The target is a DUF1311 domain-containing protein from Oceaniovalibus sp. ACAM 378.

Target sequence: MMRFMLCVLAILPLPLMAQTTAQSAQFVDCARAQTQVDLNFCAAQDWREADVMLNDLWPLAMNMARSLGSTNGIAASDLLRDAQRAWIVYRDAACAAESQLVAGGSMMGQVAGECLARITRARSAELRLFLPDR

Starting nanobody, numbered sequentially along the chain: EVQLVESGGGLVQPGGSLRLSCAASGFFFFPYAMSWVRQAPGKGLEWVSYIAGFFDETNYADSVKGRFTISRDNSKNTLYLQMNSLRAEDTASYYCARLTPSGRYFDVWGQGTLVTVSS

Co-folded model of the target and the binder:
């Protein structure tokens, strides 16, 4: 098992508390961000947007993979799920390595967030190959 | 292997203090928001506190605000909860949890550490 043994739980009070935190941070104008604190915040928001976009595509790609069925006892949807789990590990490792270019500096948030957003958007483009053309 | 391991729980008298630690391993810790969540005996899960991954933003449940302080040390991949002015109602198992980038779900949980506040 490469993940946790416990179920992932959604906690209702967290969305409200996260919304309050996001409202404070959302007052940053990312088109005009110039301070390193604001640039770090904007990189984090960029990753969040990329993640939302990927997660919007994911059920569509999985539905297509399920419709492909199984070959020799191996479901196409299991292959796609395994690929996504490996991709998450790759994304995190690659961006950890890239952030070391500025290790200990105030730019670490910007570099890490931009890397995570970039790799996530690239993955979304790959998942679009699984979307139906018809 | 992605892991979160809590420590620092124990028995403490009312009014006392404890510091919980959560050691993270197997993933890039810095960008992830983290939370403490607790479960009192026979009760459901209660969110306690949140700390952002990229910027210094924290939030607390009303029941612990002013008494508990969440913090993190990204160089040690460790999350902390400083608990002061402990009360009997703070008795619970305390869990460290990692949030997804959207902040909607906890996708990794620790095993928990028990805190008992009793005379």

All structures and outcomes here come from computation, and none has been measured in an experiment.

## Mutant 1: Y32E and F54R

The starting nanobody is the first template. Its CDR1 residue Y32 lies against target W47 and hydrogen-bonds to target R91 and D92, while F54 in CDR2 covers target A44, W47, G109 and G113. With both swapped for charged residues, predicted binding is sharply reduced, and the template stays. The model cannot place the mutant reliably. Charge probably suits the nonpolar patch under F54 poorly, though either swap could be responsible.

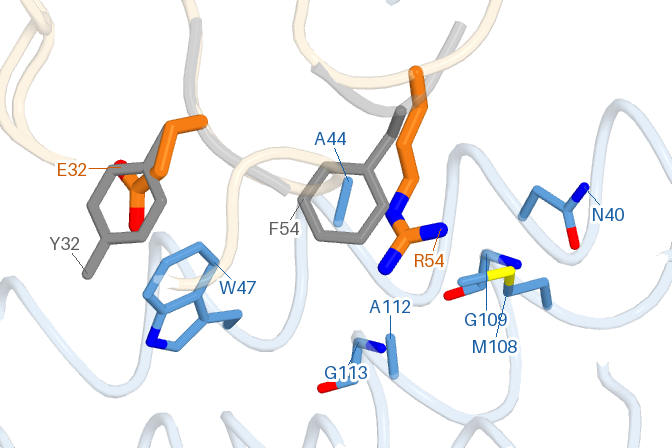
F54R and Y32E laid onto the template's pose near target A44, W47, G109 and G113, with old side chains gray, new ones orange and target residues blue. Only one of the repeated predictions is pictured each time, with dashes for its possible hydrogen bonds; only those that persist from model to model count as bonds in the text.

## Mutant 2: Y32R

Binder Y32, which touches target W47, R91 and D92, now changes alone. The modelled interface deteriorates badly, and the swap is dropped. No dependable pose emerges. Arginine could pair with target D92, but it would also face R91, whereas a neutral tyrosine hydroxyl can likely serve both.

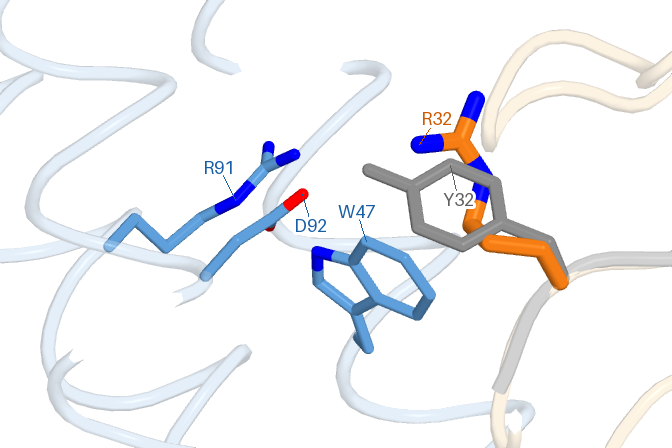
Y32R laid onto the template's pose beside target W47, R91 and D92.

## Mutant 3: F27T

Binder F27, in CDR1, only grazes target D92. The threonine mutant is less likely to bind, by the model, and is set aside. Its position on the target is uncertain. So light a contact hardly explains the loss, and the ring may instead support the loop's shape.

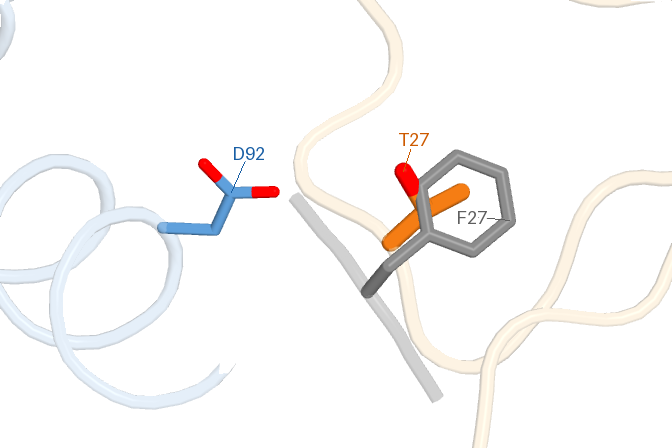
F27T near target D92.

## Mutant 4: P101I

In CDR3, binder P101 rests against target W47 and D51. Isoleucine brings a large drop in predicted binding, so proline stays. The model finds no convincing arrangement for the pair. Proline restrains the backbone and fits compactly against aromatic rings, and a branched side chain may do neither here.

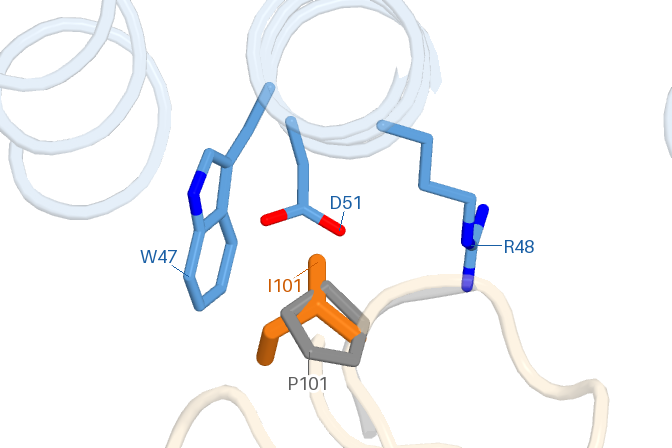
P101I beside target W47, R48 and D51.

## Mutant 5: F28M

Binder F28, in CDR1, lies across target D92, C95, A96 and A112. By the model, the mutant is much less likely to bind, and the template is unchanged. No reliable pose is found. Methionine is also hydrophobic, which suggests that this helical surface needs the breadth and rigidity of a ring.

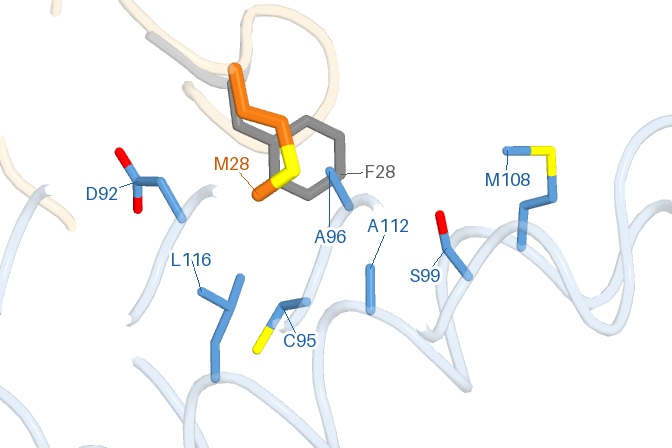
F28M among target D92, C95, A96 and A112.

## Mutant 6: E57Q and D107M

Binder E57 in CDR2 brushes target S24 and A25, and D107 in CDR3 contacts target F4. Each swap removes a negative charge. The modelled interface deteriorates severely, and neither is kept. The mutant has no trustworthy pose, and these modest contacts do not explain why.

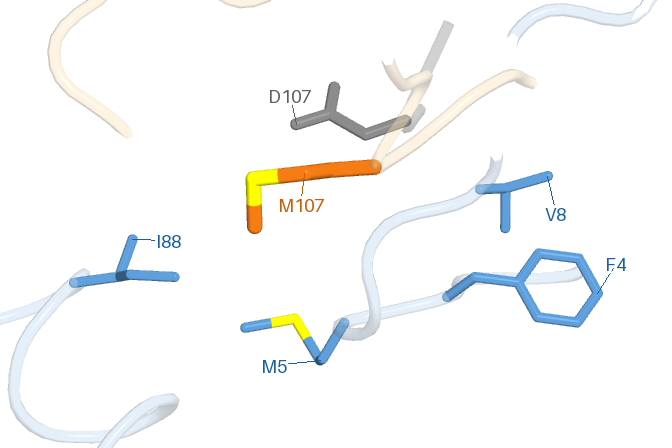
D107M near target F4, M5 and V8.

## Mutant 7: F27L and S102R

Binder F27 makes glancing contact with target D92, as does CDR3 residue S102 with target R48 and D51. Predicted binding is greatly reduced, and the pair is discarded. The model cannot settle on a placement. Arginine might be repelled by target R48, but the loss of the F27 ring, already costly in mutant 3, may also contribute.

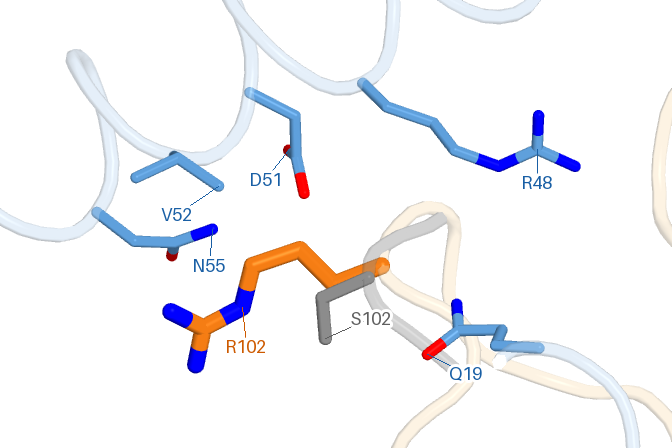
S102R near target R48, D51 and N55.

## Mutant 8: Y50F

Binder Y50, in CDR2, just reaches target T21. Removing its hydroxyl improves predicted binding, and this mutant becomes the template. The nanobody shifts on the target, and F50 has no consistent contact with it. The benefit is probably indirect, as the contacts offer no explanation.

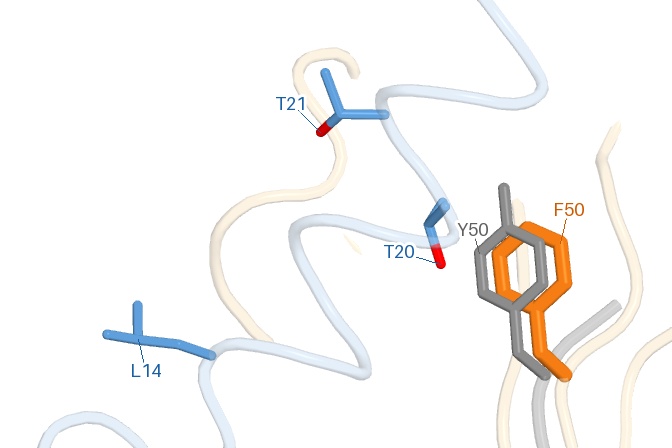
Y50F near target L14, T20 and T21.

## Mutant 9: Y32V and F54H

In the new template, binder Y32 still touches target W47 and hydrogen-bonds to R91 and D92, while F54 covers target A44, W47, G109, A112 and G113. The mutant is far less likely to bind, by the model, and is not kept. Its pose is unreliable. Valine cannot form the tyrosine's hydrogen bonds, and histidine brings polarity to a nonpolar patch, so both are plausible causes.

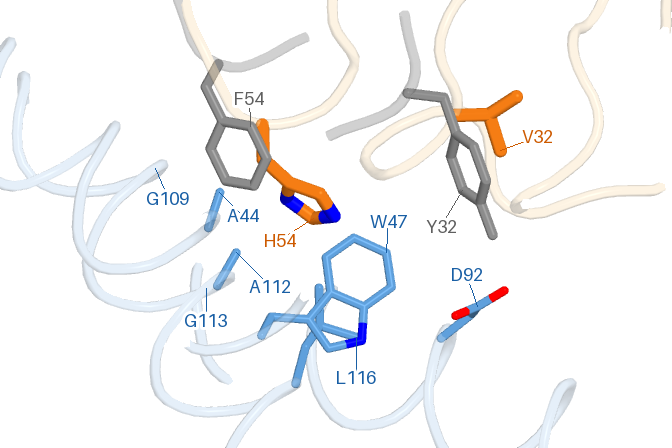
F54H and Y32V near target A44, W47, D92, G109 and G113.

## Mutant 10: F30I and F55G

Binder F30 in CDR1 sits on target M108, G109 and A112, and F55 in CDR2 meets target F41. The modelled interface deteriorates markedly, so both rings stay. No credible pose results. The swaps probably give up too much hydrophobic surface, although their shares cannot be separated.

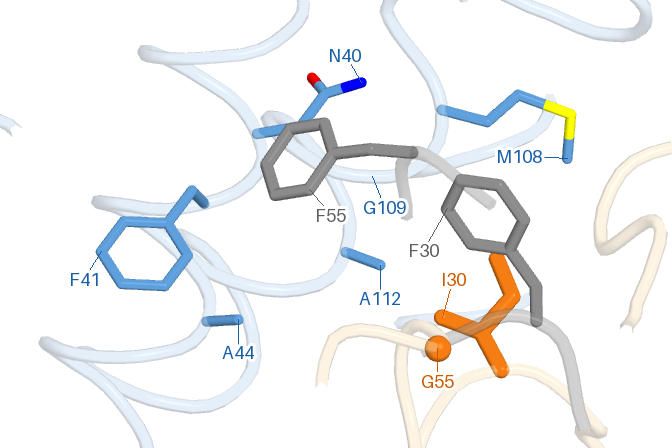
F30I and F55G near target F41, M108, G109 and A112.

## Mutant 11: P31A and A52G

Binder P31 in CDR1 touches target W47 and L116, while A52 in CDR2 has no lasting target contact. Predicted binding is improved, and both swaps enter the template. The pose shifts, with A31 touching only target W47 and G52 still making no contact. Binder F28 now reaches target L116 and gains a backbone hydrogen bond to D92, while Y32 leaves target W47. Smaller, less restrictive residues may let CDR1 settle more snugly, but neither swap is tested alone.

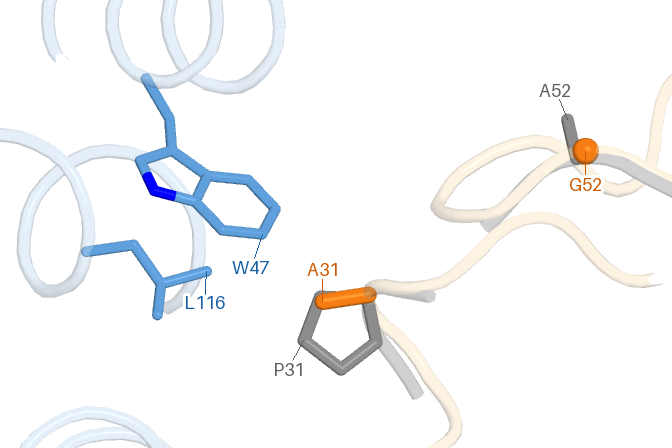
P31A and A52G, with target W47 and L116.

## Mutant 12: A31V and Y32R

Binder A31 touches target W47, and Y32 hydrogen-bonds to target R91 and D92. The result is a steep fall in predicted binding, leaving the template as it is. In a shifted pose, V31 reaches target W47 and L116, and R32 lies against target W47 with its positive charge close to R91. Binder S102 gains a backbone hydrogen bond to target D51, but the Y32 bonds are gone, as are F28's bond to D92 and contact with L116. Given mutant 2, the arginine could well account for the loss.

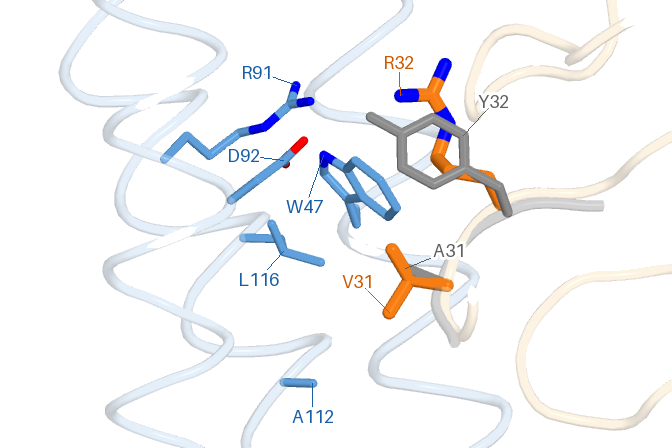
Y32R and A31V near target W47, R91, D92 and L116.

## Mutant 13: A31Y and F50Y

Binder A31 rests on target W47, and F50, which returns to tyrosine, has no regular target contact. The modelled interface deteriorates greatly, and the mutant is dropped. Y31 touches target W47, D92 and L116 and hydrogen-bonds to the backbone of D92 and A96, while Y50 meets target A22. However, the pose moves, and binder F28 loses its backbone bond to D92 and its contacts with target C95 and M108. The bulky Y31 probably competes for the surface F28 uses, so its new contacts come at a cost.

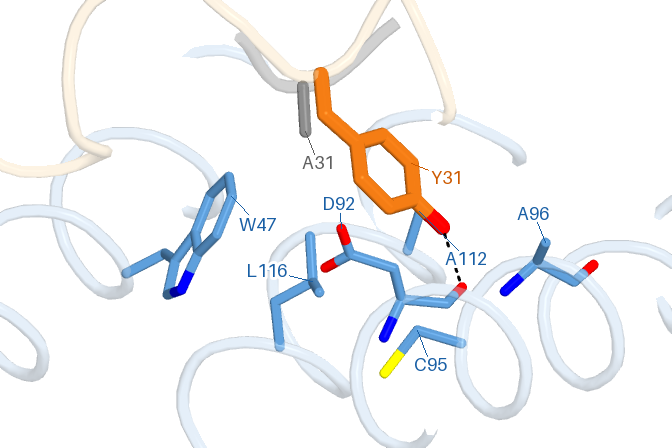
A31Y among target W47, D92, A96 and L116.

## Mutant 14: N59Y and D107I

Binder N59, in CDR2, hydrogen-bonds to target T21 and the backbone of M17, while D107 now has no stable contact. Predicted binding is reduced, and the template stands. Y59 lies against target T21 and A22 and bonds to the T21 backbone, and I107 skims target I11. Binder Y32 regains target W47, and the binder's own framework W47 picks up target L14. These contacts do not clearly explain the decline, which could come from either swap.

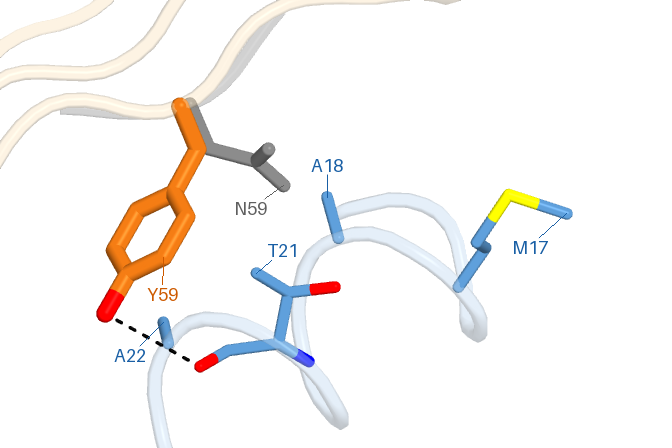
N59Y near target M17, T21 and A22.

## Mutant 15: A33G and F50Y

Neither binder A33 in CDR1 nor F50 holds a steady contact with the target. This mutant is more likely to bind, by the model, and takes over as the template. The new residues make no consistent contact either, but the pose shifts and binder W47 gains target M17. Since phenylalanine was favored at position 50 in mutant 8, the preference there may depend on the surroundings. Glycine could give the loops room to adjust, though its effect is not isolated.

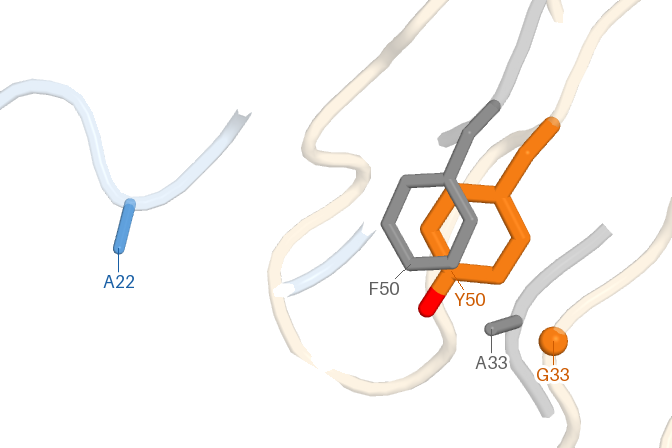
F50Y and A33G, with target A22.

## Mutant 16: N59H

Binder N59 now touches target M17 and hydrogen-bonds to T20. Predicted binding is essentially unchanged, and the template keeps asparagine. After a shift in pose, H59 has no persistent contact, and binder W47 loses target M17. These contacts therefore seem dispensable.

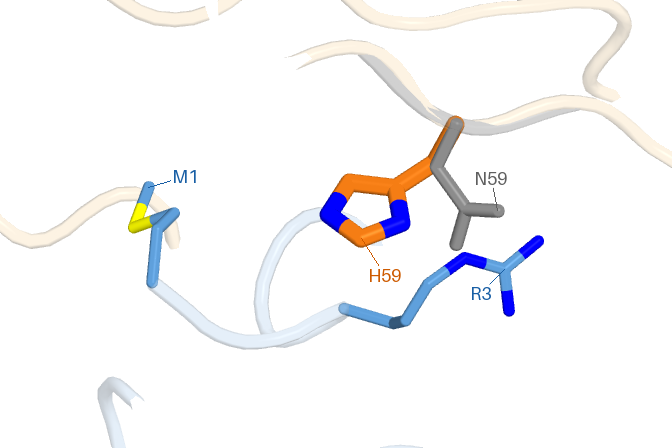
N59H near target M1 and R3, with the old binder laid onto the new pose.

## Mutant 17: E57N and F106E

Binder E57 lightly touches target T21, and F106 in CDR3 lies against target L12 and L14. The modelled interface deteriorates, so neither swap is carried forward. N57 loses steady contact, and E106 only brushes the leucines. A carboxylate is a poor partner for leucine, making F106E the likelier cause, though E57N may contribute.

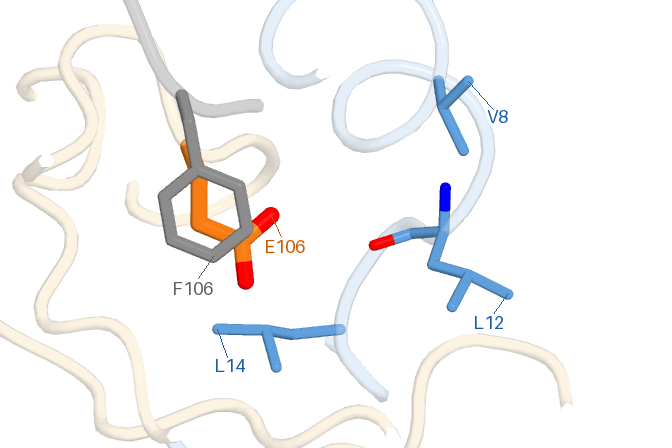
F106E near target V8, L12 and L14.

## Mutant 18: F54L and V108G

Binder F54 covers target A44, W47, G109, A112 and G113, while V108 in CDR3 makes no sustained contact. The mutant is less likely to bind, by the model, and is not adopted. L54 keeps the same partners and adds target L116, but the pose shifts, and binder F28 loses target M108, L116 and its backbone bond to D92. A flat ring may fit this glycine-lined patch better than leucine, or V108G may loosen CDR3.

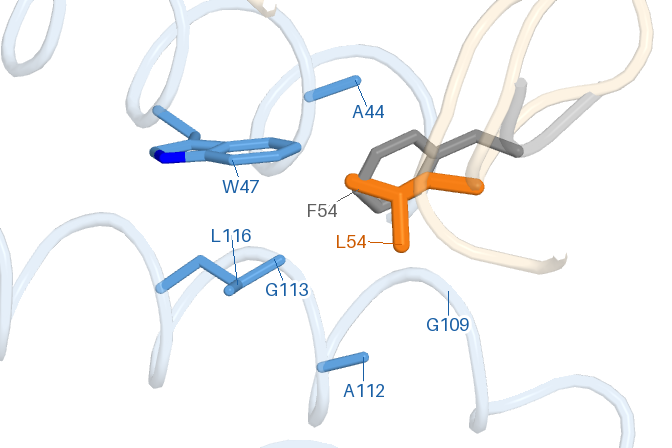
F54L among target A44, W47, G109, A112, G113 and L116.

## The resulting design

Mutant 15 is the best design overall. It differs from the start by P31A, A33G and A52G, with position 50 back at tyrosine. Its interface is modelled with confidence, and its predicted binding is greatly improved over the start.

Final sequence: EVQLVESGGGLVQPGGSLRLSCAASGFFFFAYGMSWVRQAPGKGLEWVSYIGGFFDETNYADSVKGRFTISRDNSKNTLYLQMNSLRAEDTASYYCARLTPSGRYFDVWGQGTLVTVSS

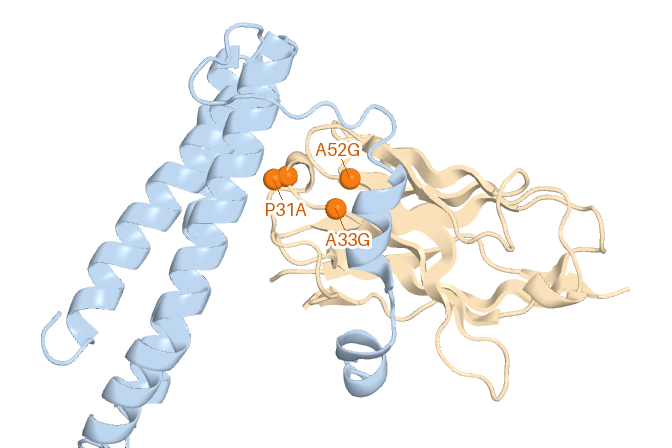
The final complex, with the target pale blue, the binder pale orange and side chains that differ from the start as orange spheres.

## What the target wants

The predictions favor aromatic side chains over the target's helical face. Binder F28 spans target D92, C95, A96, M108, A112 and L116, and its backbone bond to D92 is lost in several poorer mutants. Binder F30 covers target M108, G109 and A112, F54 lies over A44, W47, G109, A112 and G113, and F55 meets N40, F41 and A44. Of these rings, only F28 is tested alone.

The model also favors tyrosine at binder position 32, bonding to target R91 and D92, and proline at 101, against target W47 and D51. Binder F27 is worth keeping despite its scant contact. Toward the target's N-terminus, hydrophobic partners appear to suit: binder F106 meets target L12 and L14, with Y105, W109 and W47 nearby on target L9, V8 and M17. Position 59 tolerates histidine, and the choice at 50 seems to depend on context.

The lasting predicted gains come with small residues at binder positions 31, 33 and 52, which apparently help the existing contacts settle. The predictions argue against bulk at 31, arginine at 32, charge on the nonpolar patches, and any swap that adds contacts by displacing F28.